Client: The target is a stress-response A/B barrel domain-containing protein from Desulfovibrionaceae.

Target sequence: MLKHIVWWTLKDEAEGATGAENGRKMLEMLRGLEGRIPSLRSIDVSMEFLGSTTEPCQIILLSTHDDAEGLKAYAEHPEHMKCVEFIKKIVASRKAIDFIV

Starting antibody Fv, with chains H: and L: each numbered sequentially: VH: DVQLQESGPSLVKPSQTLSLTCSVTGDSVTSNRWSWIRKFPGNRLEYMGFVLISGLIYYNPSLKSRISITRDTSKNQYYLDLNSVTTEDTATYYCANKSGKYWGQGTLVTVSA VL: DIVLTQSPATLSVTPGNSVSLSCRASQSIYKFLHWYQQKSHESPRLLIKYTSVLLSGIPSRFSGSGSGTDFTLSINSVETEDFGMYFCQQVLQLPLTFGGGTKLEIK

Folding the sequences together gives this model.
């Protein structure tokens, strides 16, 4: 099983909205992928962080996939690409970790 | 190894509810995505619906008012209920995981007076 | 709904010869297509995922190709255990749909 972790920081303003407004829209878009992408086993998205967090982060995604082919299929899926097109306009930074369990 | 087995009646009368059980071994019913698929006479396959790991459920719009899918974690089972059946619901019913890697053996259900 | 049309409906072949099975989608499904085999009195068996990725344990004589709307399952040097039904399935969008099947039978 493959775990995919991505976290972002957001622009203060973009697309006629604040970072907070864009973050909530991004959260809803990403959560909406659940059940619509066959290679996406599970998805968790959050904007709520504990004070123990050390990394700059405003939104985080954790997804699971069967294997690397499943992750590739997820990344290339048209519904995911719609999310990516919006995210590119509003994101300040992105980091990702992919690991096998 | 994950194994799936369907159980339930082989004969159901029109207007009744068709109820099937899928027993899951080798995995937790909450650790995978689980589906119901049926094969009609003449080899037409229909994807009926599935339940996600989160517990969210999808129903094929063609069945939306008649279908219910549920899970029981204590028995490690998931279920199909199909209401108000007609002879057109005669099919072999399969449980499967959503990826299509694991399938039950299938159970033929005949809807007849 | 995305409609998948499989052709031919029946394909007769002598063991040792090669065959190709066609699946056509009513709209682009990119590479989001799976292939299943179902022999008499058996459950469907997933052979190929995402157009061309063979599942573990599937003989290398099976291969898949295509993109967009036209897809092909190829079997090089058909063996007697290969006879049965073959179904394509689109996995792009809900509802997930199957083709009508191709029966592969001995000539």
């Amino acid at each position: 099983m493959l775990k995919h972790i991505v976290w972002w920081t957001l622009k203060d303003e973009a697309e006629g909205a604040t970072g907070a407004e864009n973050g909530r829209k991004m959260l809803e878009m990403l959560r909406g992928l659940e059940g619509r992408i066959p290679s996406l086993r599970s998805i968790d998205v959050s904007m709520e962080f504990l004070g123990s967090t050390t990394e700059p982060c405003q939104i985080i995604l954790l997804s699971t996939h069967d294997d690397a082919e499943g992750l590739k299929a997820y990344a290339e899926h048209p519904e995911h690409m719609k999310c990516v097109e919006f995210i590119k306009k509003i994101v300040a930074s992105r980091k990702a970790i992919d690991f096998i369990v | 190894d994950v194994q799936l087995q369907e159980s339930g009646p082989s004969l159901v009368k029109p207007s009744q509810t068709l109820s099937l059980t899928c027993s899951v071994t080798g995995d937790s019913v909450t650790s995978n995505r689980w589906s119901w698929i049926r094969k009609f006479p003449g080899n037409r396959l229909e994807y009926m619906g599935f339940v996600l790991i989160s517990g969210l459920i999808y129903y094929n719009p063609s069945l939306k008012s008649r279908i219910s899918i549920t899970r029981d974690t204590s028995k490690n089972q998931y279920y199909l209920d199909l209401n108000s059946v007609t002879t057109e619901d005669t099919a072999t019913y399969y449980c499967a995981n959503k990826s299509g890697k694991y399938w039950g053996q299938g159970t033929l259900v005949t809807v007849s007076a | 709904d995305i409609v998948l049309t499989q052709s031919p409906a029946t394909l007769s072949v002598t063991p040792g010869n090669s065959v190709s099975l066609s699946c056509r989608a009513s709209q682009s499904i990119y590479k989001f297509l799976h292939w299943y085999q179902q022999k008499s009195h058996e459950s469907p068996r997933l052979l190929i995922k995402y157009t061309s990725v063979l599942l573990s344990g599937i003989p290398s004589r099976f291969s898949g190709s295509g993109s967009g709307t036209d897809f092909t399952l190829s079997i090089n040097s058909v063996e007697t255990e290969d006879f049965g039904m073959y179904f394509c399935q689109q996995v792009l969008q809900l509802p997930l749909t199957f083709g009508g099947g191709t029966k592969l039978e001995i000539k």

Consultant: All structures and binding effects here are predicted, not measured.

Client: The first design changes H:Ser31 to Phe, H:Arg33 to Tyr, L:Tyr50 to Leu and L:Leu92 to Pro. The originals contact, respectively, the target's Arg41; Pro38, Leu40 and Arg41; Ala73; and His77 and Pro78. Is the prediction helps, hurts or neutral?

Consultant: Hurts, greatly, leaving no reliable pose. Proline may disturb the backbone hydrogen bond to His77, but no replacement is isolated. Unprefixed residues are always the target's.

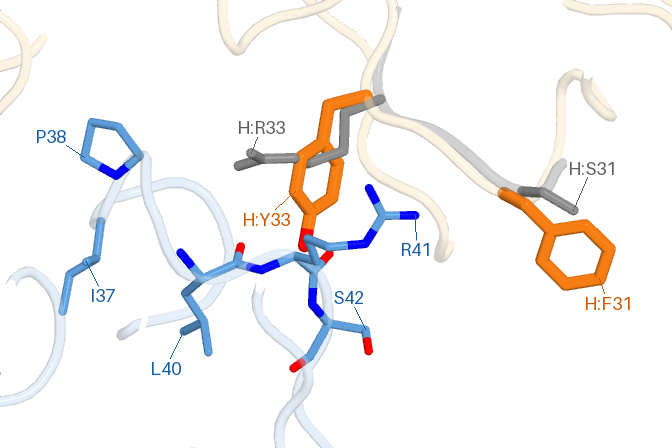
H:Arg33 to Tyr and H:Ser31 to Phe, overlaid on the earlier pose near Pro38 and Arg41, with old side chains gray, new ones orange and target residues blue. The close-ups each come from a single predicted structure, whose polar contacts are dashed; a bond that most other predictions lack is treated as absent in the text.

Client: Next come H:Asn32 to Tyr, H:Ile53 to Val, H:Lys98 to Arg and L:Tyr50 to Leu. The asparagine grazes Arg41, the isoleucine meets Arg41 and Ser42, the lysine brushes Gly35 and Pro38, and the tyrosine covers Ala73. Is predicted binding up, down or flat?

Consultant: Far down. No dependable pose emerges, so contacts cannot explain it.

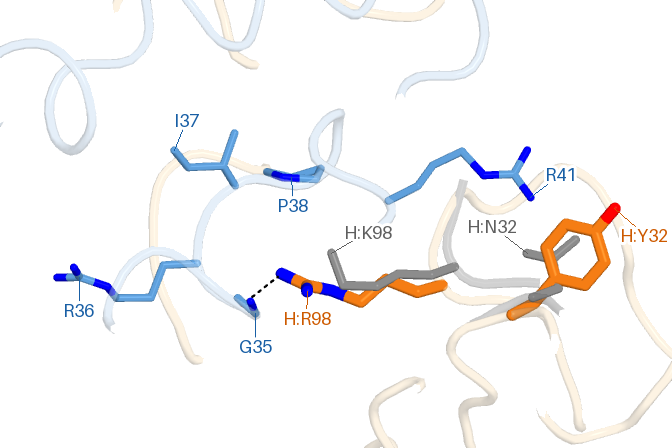
H:Lys98 to Arg and H:Asn32 to Tyr near Gly35, Pro38 and Arg41.

Client: L:Phe32 rests against Ala73, His77 and Pro78. Should L:Phe32 to Trp keep, gain or lose binding?

Consultant: It likely loses binding, and the pose becomes uncertain. The double ring may be too bulky here.

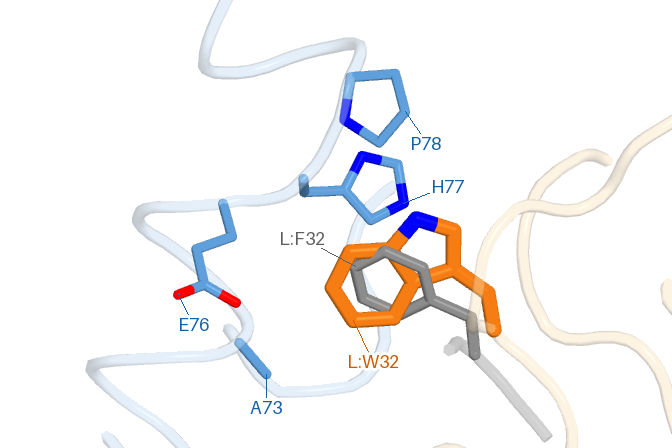
L:Phe32 to Trp beside Ala73, His77 and Pro78.

Client: H:Arg33 hydrogen-bonds to the backbone of Pro38 and Leu40 and leans on Arg41. How does H:Arg33 to Ala rate?

Consultant: Neutral, as predicted. Alanine makes no lasting contact, suggesting arginine contributes little overall, perhaps because repulsion from Arg41 offsets its bonds.

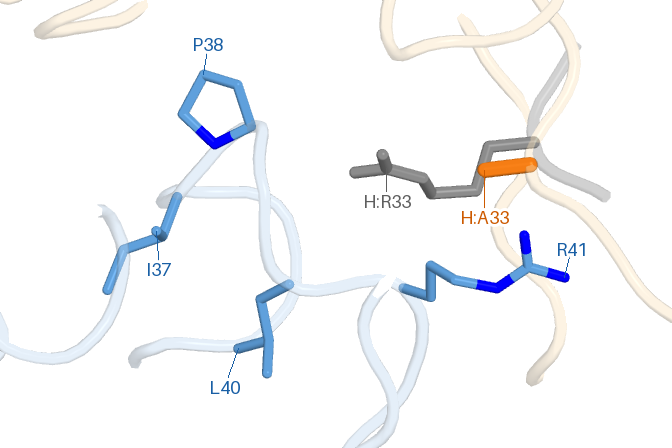
H:Arg33 to Ala near Pro38, Leu40 and Arg41.

Client: Which way does H:Arg33 to Ile move binding, with those same contacts at stake?

Consultant: The prediction is flat. Isoleucine packs against Arg41 and H:Lys98 settles onto Pro38, but the backbone bonds again seem dispensable. The start remains the running best.

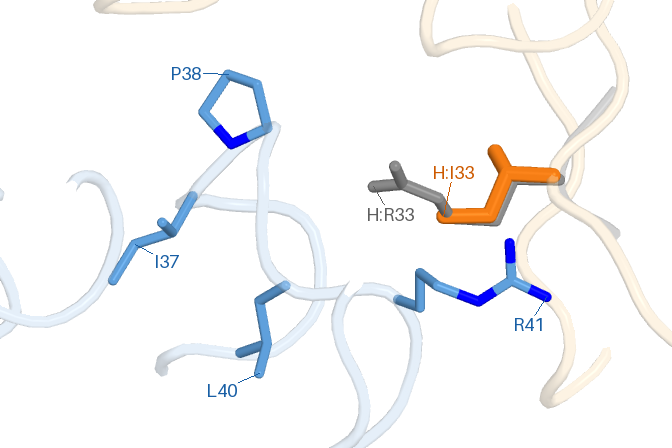
H:Arg33 to Ile near Pro38, Leu40 and Arg41.

Client: Consider H:Asn32 to Asp, H:Leu56 to Arg, H:Tyr58 to Phe and L:Phe32 to Tyr. The asparagine grazes Arg41, the leucine grazes Glu34, the tyrosine has no stable contact, and the phenylalanine meets Ala73, His77 and Pro78. What is expected?

Consultant: A large predicted gain, making this the running best. H:Asp32 forms a salt bridge with Arg41, H:Arg56 another with Glu34, and H:Phe58 lies on Gly35. L:Tyr32 packs against Ala73 and His77 and hydrogen-bonds to their backbone. Matching charges and polar groups plausibly helps, though the credit cannot be divided.

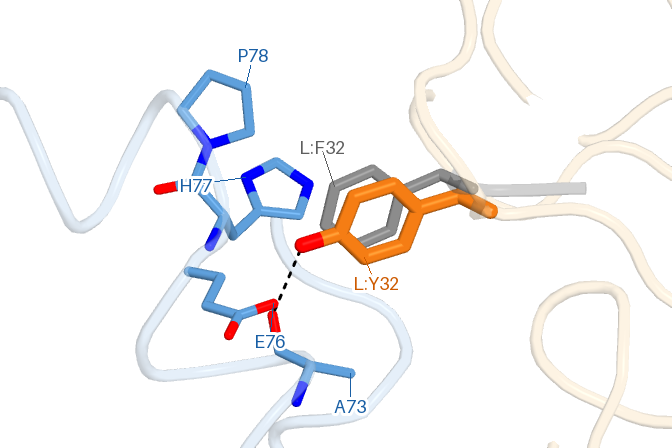
L:Phe32 to Tyr beside Ala73, His77 and Pro78.

Client: From there, take H:Leu52 to Lys, L:Tyr30 to Phe, L:Tyr32 to Arg and L:Leu94 to Val. The originals meet, respectively, Glu34 and Gly35; Pro78; Ala73 and His77; and, faintly, Gly35. Helps, hurts or neutral?

Consultant: Hurts badly in the prediction, with no trustworthy pose. Putting flexible, charged side chains at two packing positions may be responsible.

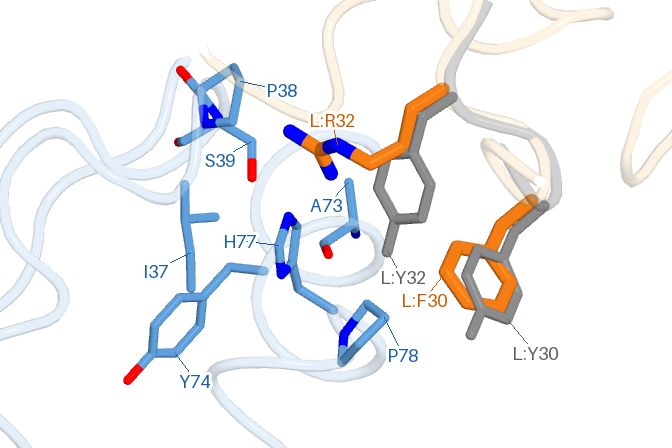
L:Tyr32 to Arg and L:Tyr30 to Phe, overlaid on the earlier pose near Ala73, His77 and Pro78.

Client: L:Val53 sits against Glu69. Up, down or flat for L:Val53 to Ile?

Consultant: Predicted flat, so valine stays. Isoleucine makes the same contact, and its extra carbon apparently adds nothing useful.

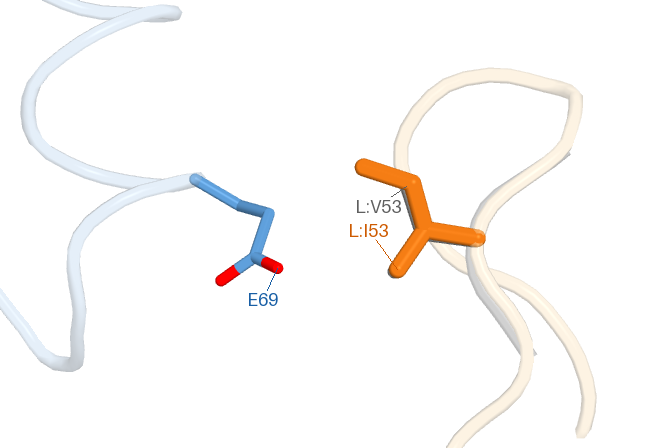
L:Val53 to Ile beside Glu69.

Client: Now H:Asp32 to Thr, H:Arg33 to Phe, H:Phe58 to Tyr and L:Tyr50 to Gly. The aspartate pairs with Arg41, the arginine contacts Pro38 and Arg41, the phenylalanine covers Gly35, and the tyrosine spans Glu69 and Ala73. Is binding likely kept, gained or lost?

Consultant: Likely lost, by a wide margin, and no pose is convincing. Removing both a salt bridge and the tyrosine's packing surface could contribute.

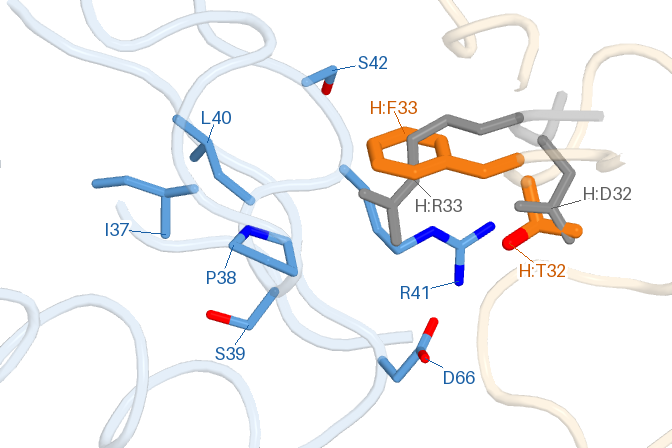
H:Arg33 to Phe and H:Asp32 to Thr near Pro38 and Arg41.

Client: Rate H:Phe58 to Ser, which replaces the ring on Gly35.

Consultant: Computed as neutral, and not carried forward. Serine has no persistent contact, so that ring probably matters little to the earlier gain.

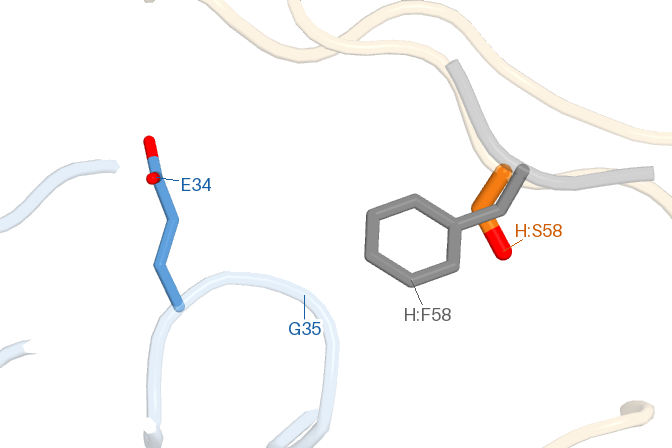
H:Phe58 to Ser near Glu34 and Gly35.

Client: Take L:Tyr30 to Leu, L:Tyr50 to Leu, L:Val91 to Ala and L:Leu92 to Phe. The tyrosines meet Pro78 and the Glu69–Ala73 patch respectively, the valine brushes Pro38, and the leucine contacts His77 and Pro78. Which way does binding go?

Consultant: Sharply down, by prediction. Both new leucines keep the tyrosines' partners and L:Ala91 packs on Pro38, but L:Phe92 retains only Pro78. Losing the packing and backbone hydrogen bond at His77 may matter, as may losing two tyrosine rings.

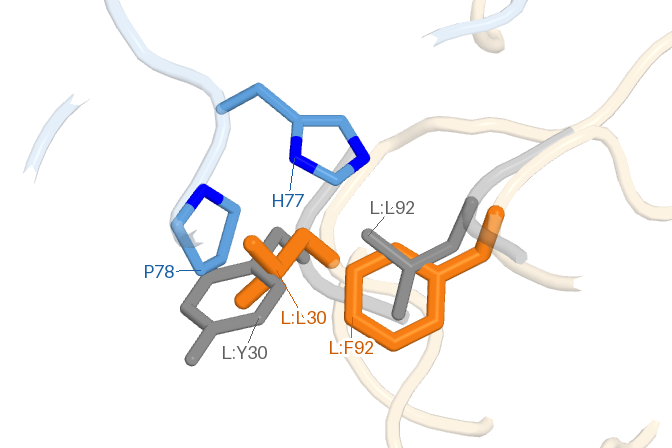
L:Leu92 to Phe and L:Tyr30 to Leu beside His77 and Pro78.

Client: What is expected of H:Ile53 to Val, H:Ser54 to Lys, L:Tyr50 to Met and L:Leu94 to Phe? The isoleucine meets Arg41, the serine hydrogen-bonds to Glu34, the tyrosine covers Glu69 and Ala73, and the leucine skims Gly35.

Consultant: A large predicted loss. H:Val53 shifts to Ser42, L:Met50 keeps only Ala73, and L:Phe94 finds no steady partner. H:Lys54 leaves Glu34 for the Ile43 backbone and a salt bridge with Asp44, which apparently cannot compensate.

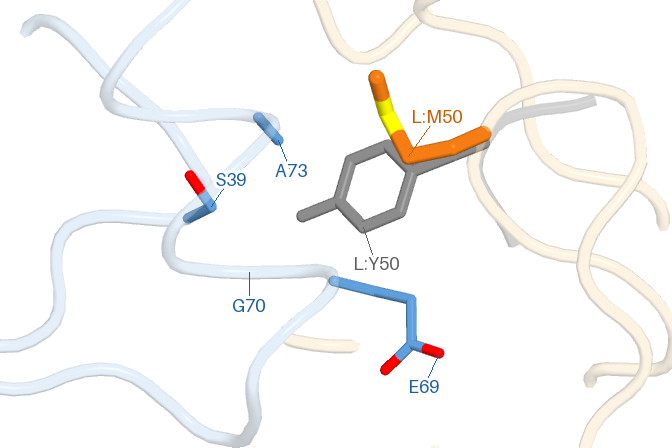
L:Tyr50 to Met near Glu69, Gly70 and Ala73.

Client: Does H:Ser54 to Glu alone, at that hydrogen bond to Glu34, help, hurt or do neither?

Consultant: It is predicted to hurt greatly. The glutamate sits close to Glu34, probably swapping a hydrogen bond for repulsion between negative charges.

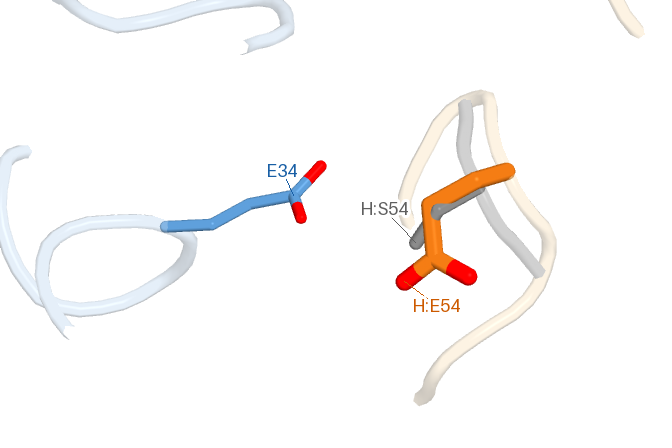
H:Ser54 to Glu beside Glu34.

Client: Next are H:Asp32 to Trp, H:Lys98 to Leu, L:Tyr50 to Lys and L:Leu96 to Val. The aspartate pairs with Arg41, the tyrosine covers Glu69 and Ala73, and the other two graze Pro38. Up, down or flat?

Consultant: Predicted far down, without a credible pose. Giving up the salt bridge and the tyrosine ring may contribute, but individual effects are hidden.

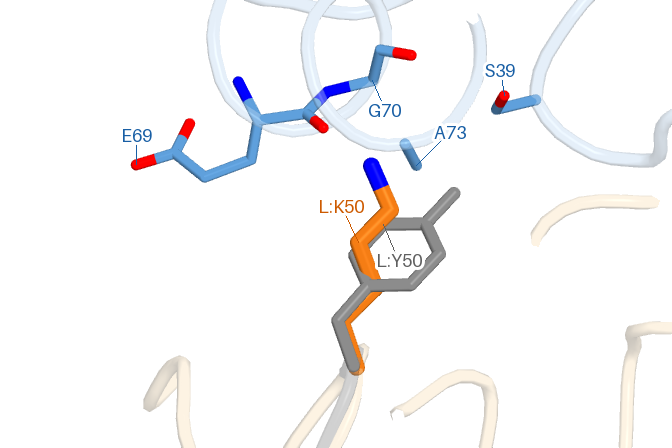
L:Tyr50 to Lys, overlaid on the earlier pose near Glu69 and Ala73.

Client: And H:Lys98 to Leu by itself, where lysine only skims Pro38: keep, gain or lose?

Consultant: Likely a gain, and this becomes the running best. Leucine packs against Pro38, whose nonpolar ring presumably suits it better than a charged neighbor. The previous loss therefore probably comes from the accompanying replacements.

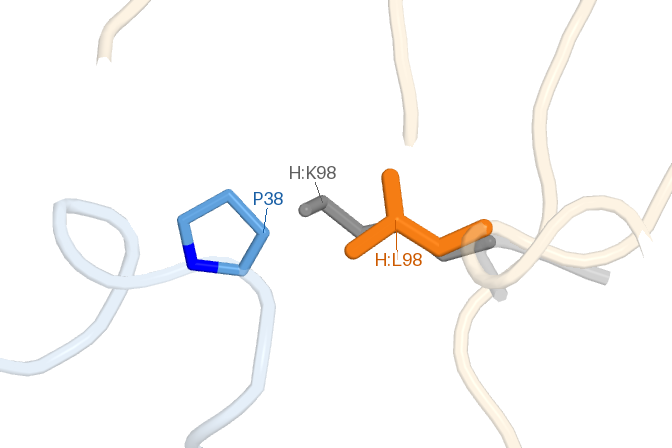
H:Lys98 to Leu beside Pro38.

Client: H:Arg33 now bonds to the Pro38 backbone and leans on Arg41. How does H:Arg33 to Tyr rate?

Consultant: It hurts severely in the prediction, although tyrosine packs against Leu40 and Arg41 and hydrogen-bonds to their backbone. Those contacts don't explain the loss. Since alanine and isoleucine are tolerated in the starting design, a large rigid ring may strain the fit.

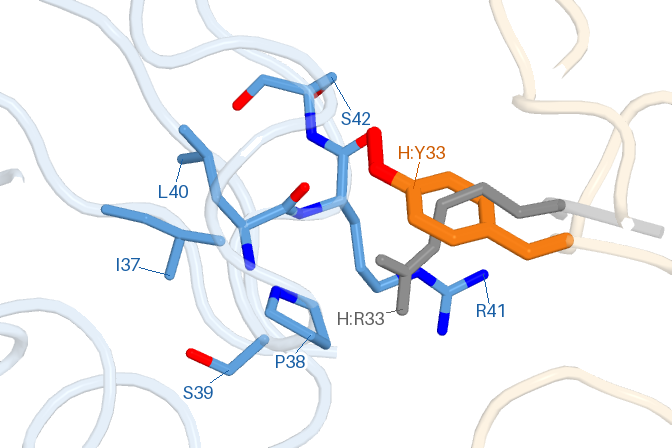
H:Arg33 to Tyr near Pro38, Leu40 and Arg41.

Client: Consider H:Leu52 to Pro, H:Phe58 to Asn, L:Leu92 to Ala and L:Leu96 to Phe. The originals meet, respectively, Glu34 and Gly35; Gly35; His77 and Pro78; and, faintly, Pro38. Where does binding move?

Consultant: Far down, as modelled. H:Pro52 keeps only Glu34, H:Asn58 hardly reaches Gly35, L:Ala92 keeps only its backbone bond, and L:Tyr50 loses Glu69. The lost packing seems to outweigh new contacts, including L:Phe96 on Pro38 and H:Phe50 on Gly35.

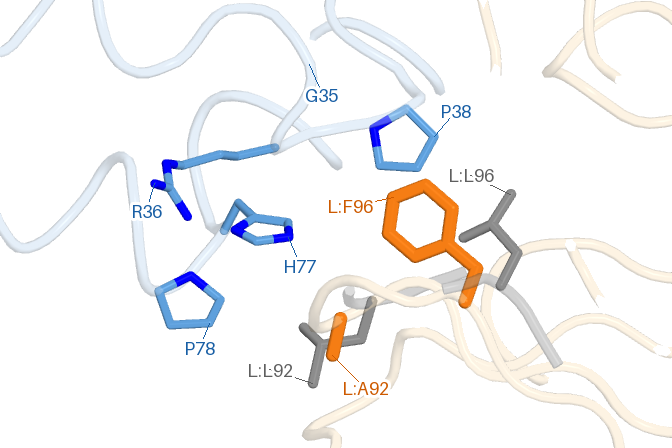
L:Leu92 to Ala and L:Leu96 to Phe near Pro38, His77 and Pro78.

Client: What about H:Arg33 to Ser, H:Leu98 to Ile, L:Val53 to Ile and L:Leu94 to Tyr? The originals contact, respectively, Pro38 and Arg41; Pro38; Glu69; and, marginally, Gly35. Keep, gain or lose?

Consultant: Likely to lose binding. L:Tyr94 gains Gly35, Arg36 and Pro38, and L:Ile53 keeps Glu69, but H:Ser33 only brushes Arg41, H:Leu52 loses Gly35, and H:Ile98 loses Pro38. Leucine's shape may matter at H:98, though this design doesn't isolate it.

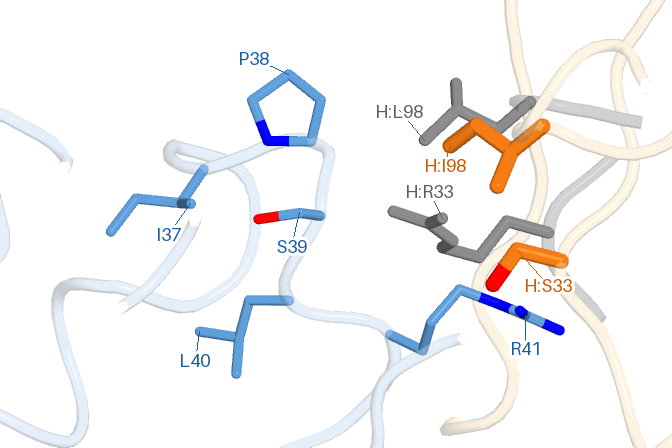
H:Arg33 to Ser and H:Leu98 to Ile near Pro38 and Arg41.

Client: Which design is best overall?

Consultant: The one carrying H:Asn32 to Asp, H:Leu56 to Arg, H:Tyr58 to Phe, H:Lys98 to Leu and L:Phe32 to Tyr. It is predicted to bind far better than the start, with a confidently modelled interface.

Its sequence is: VH: DVQLQESGPSLVKPSQTLSLTCSVTGDSVTSDRWSWIRKFPGNRLEYMGFVLISGRIFYNPSLKSRISITRDTSKNQYYLDLNSVTTEDTATYYCANLSGKYWGQGTLVTVSA VL: DIVLTQSPATLSVTPGNSVSLSCRASQSIYKYLHWYQQKSHESPRLLIKYTSVLLSGIPSRFSGSGSGTDFTLSINSVETEDFGMYFCQQVLQLPLTFGGGTKLEIK

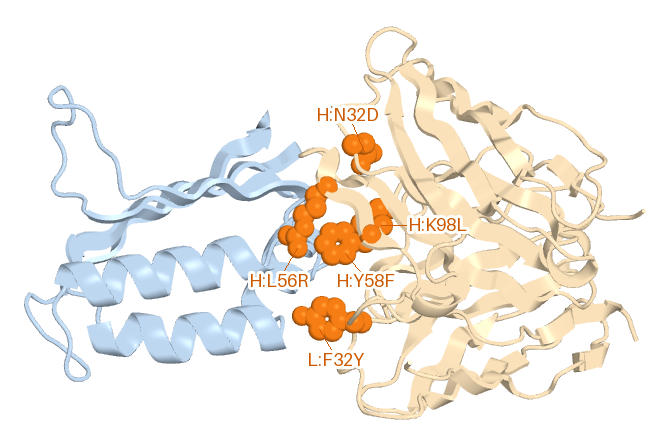
The whole final complex, with the target pale blue, the binder pale orange and side chains differing from the start as orange spheres.

Client: What does this target want from a binder?

Consultant: Along the target's loop from Glu34 to Leu40 and the adjoining strand, the predictions favor complementary charges and fitted nonpolar packing. That means H:Asp32 opposite Arg41, H:Arg56 and the small hydrogen-bonding H:Ser54 at Glu34, H:Leu52 over Glu34 and Gly35, and H:Leu98 against Pro38.

Around the target's Glu69 to Pro78 stretch, they favor L:Tyr32 bonding to backbone, L:Leu92 against His77 and Pro78, and L:Tyr50 over Glu69 and Ala73, with L:Lys49 pairing with nearby Asp67. Every design replacing L:Tyr50 fares far worse, though none changes it alone.

H:58 tolerates serine and L:53 isoleucine. The predictions argue against glutamate at H:54, tyrosine at H:33 and tryptophan at L:32, and against assuming that extra contacts mean tighter binding.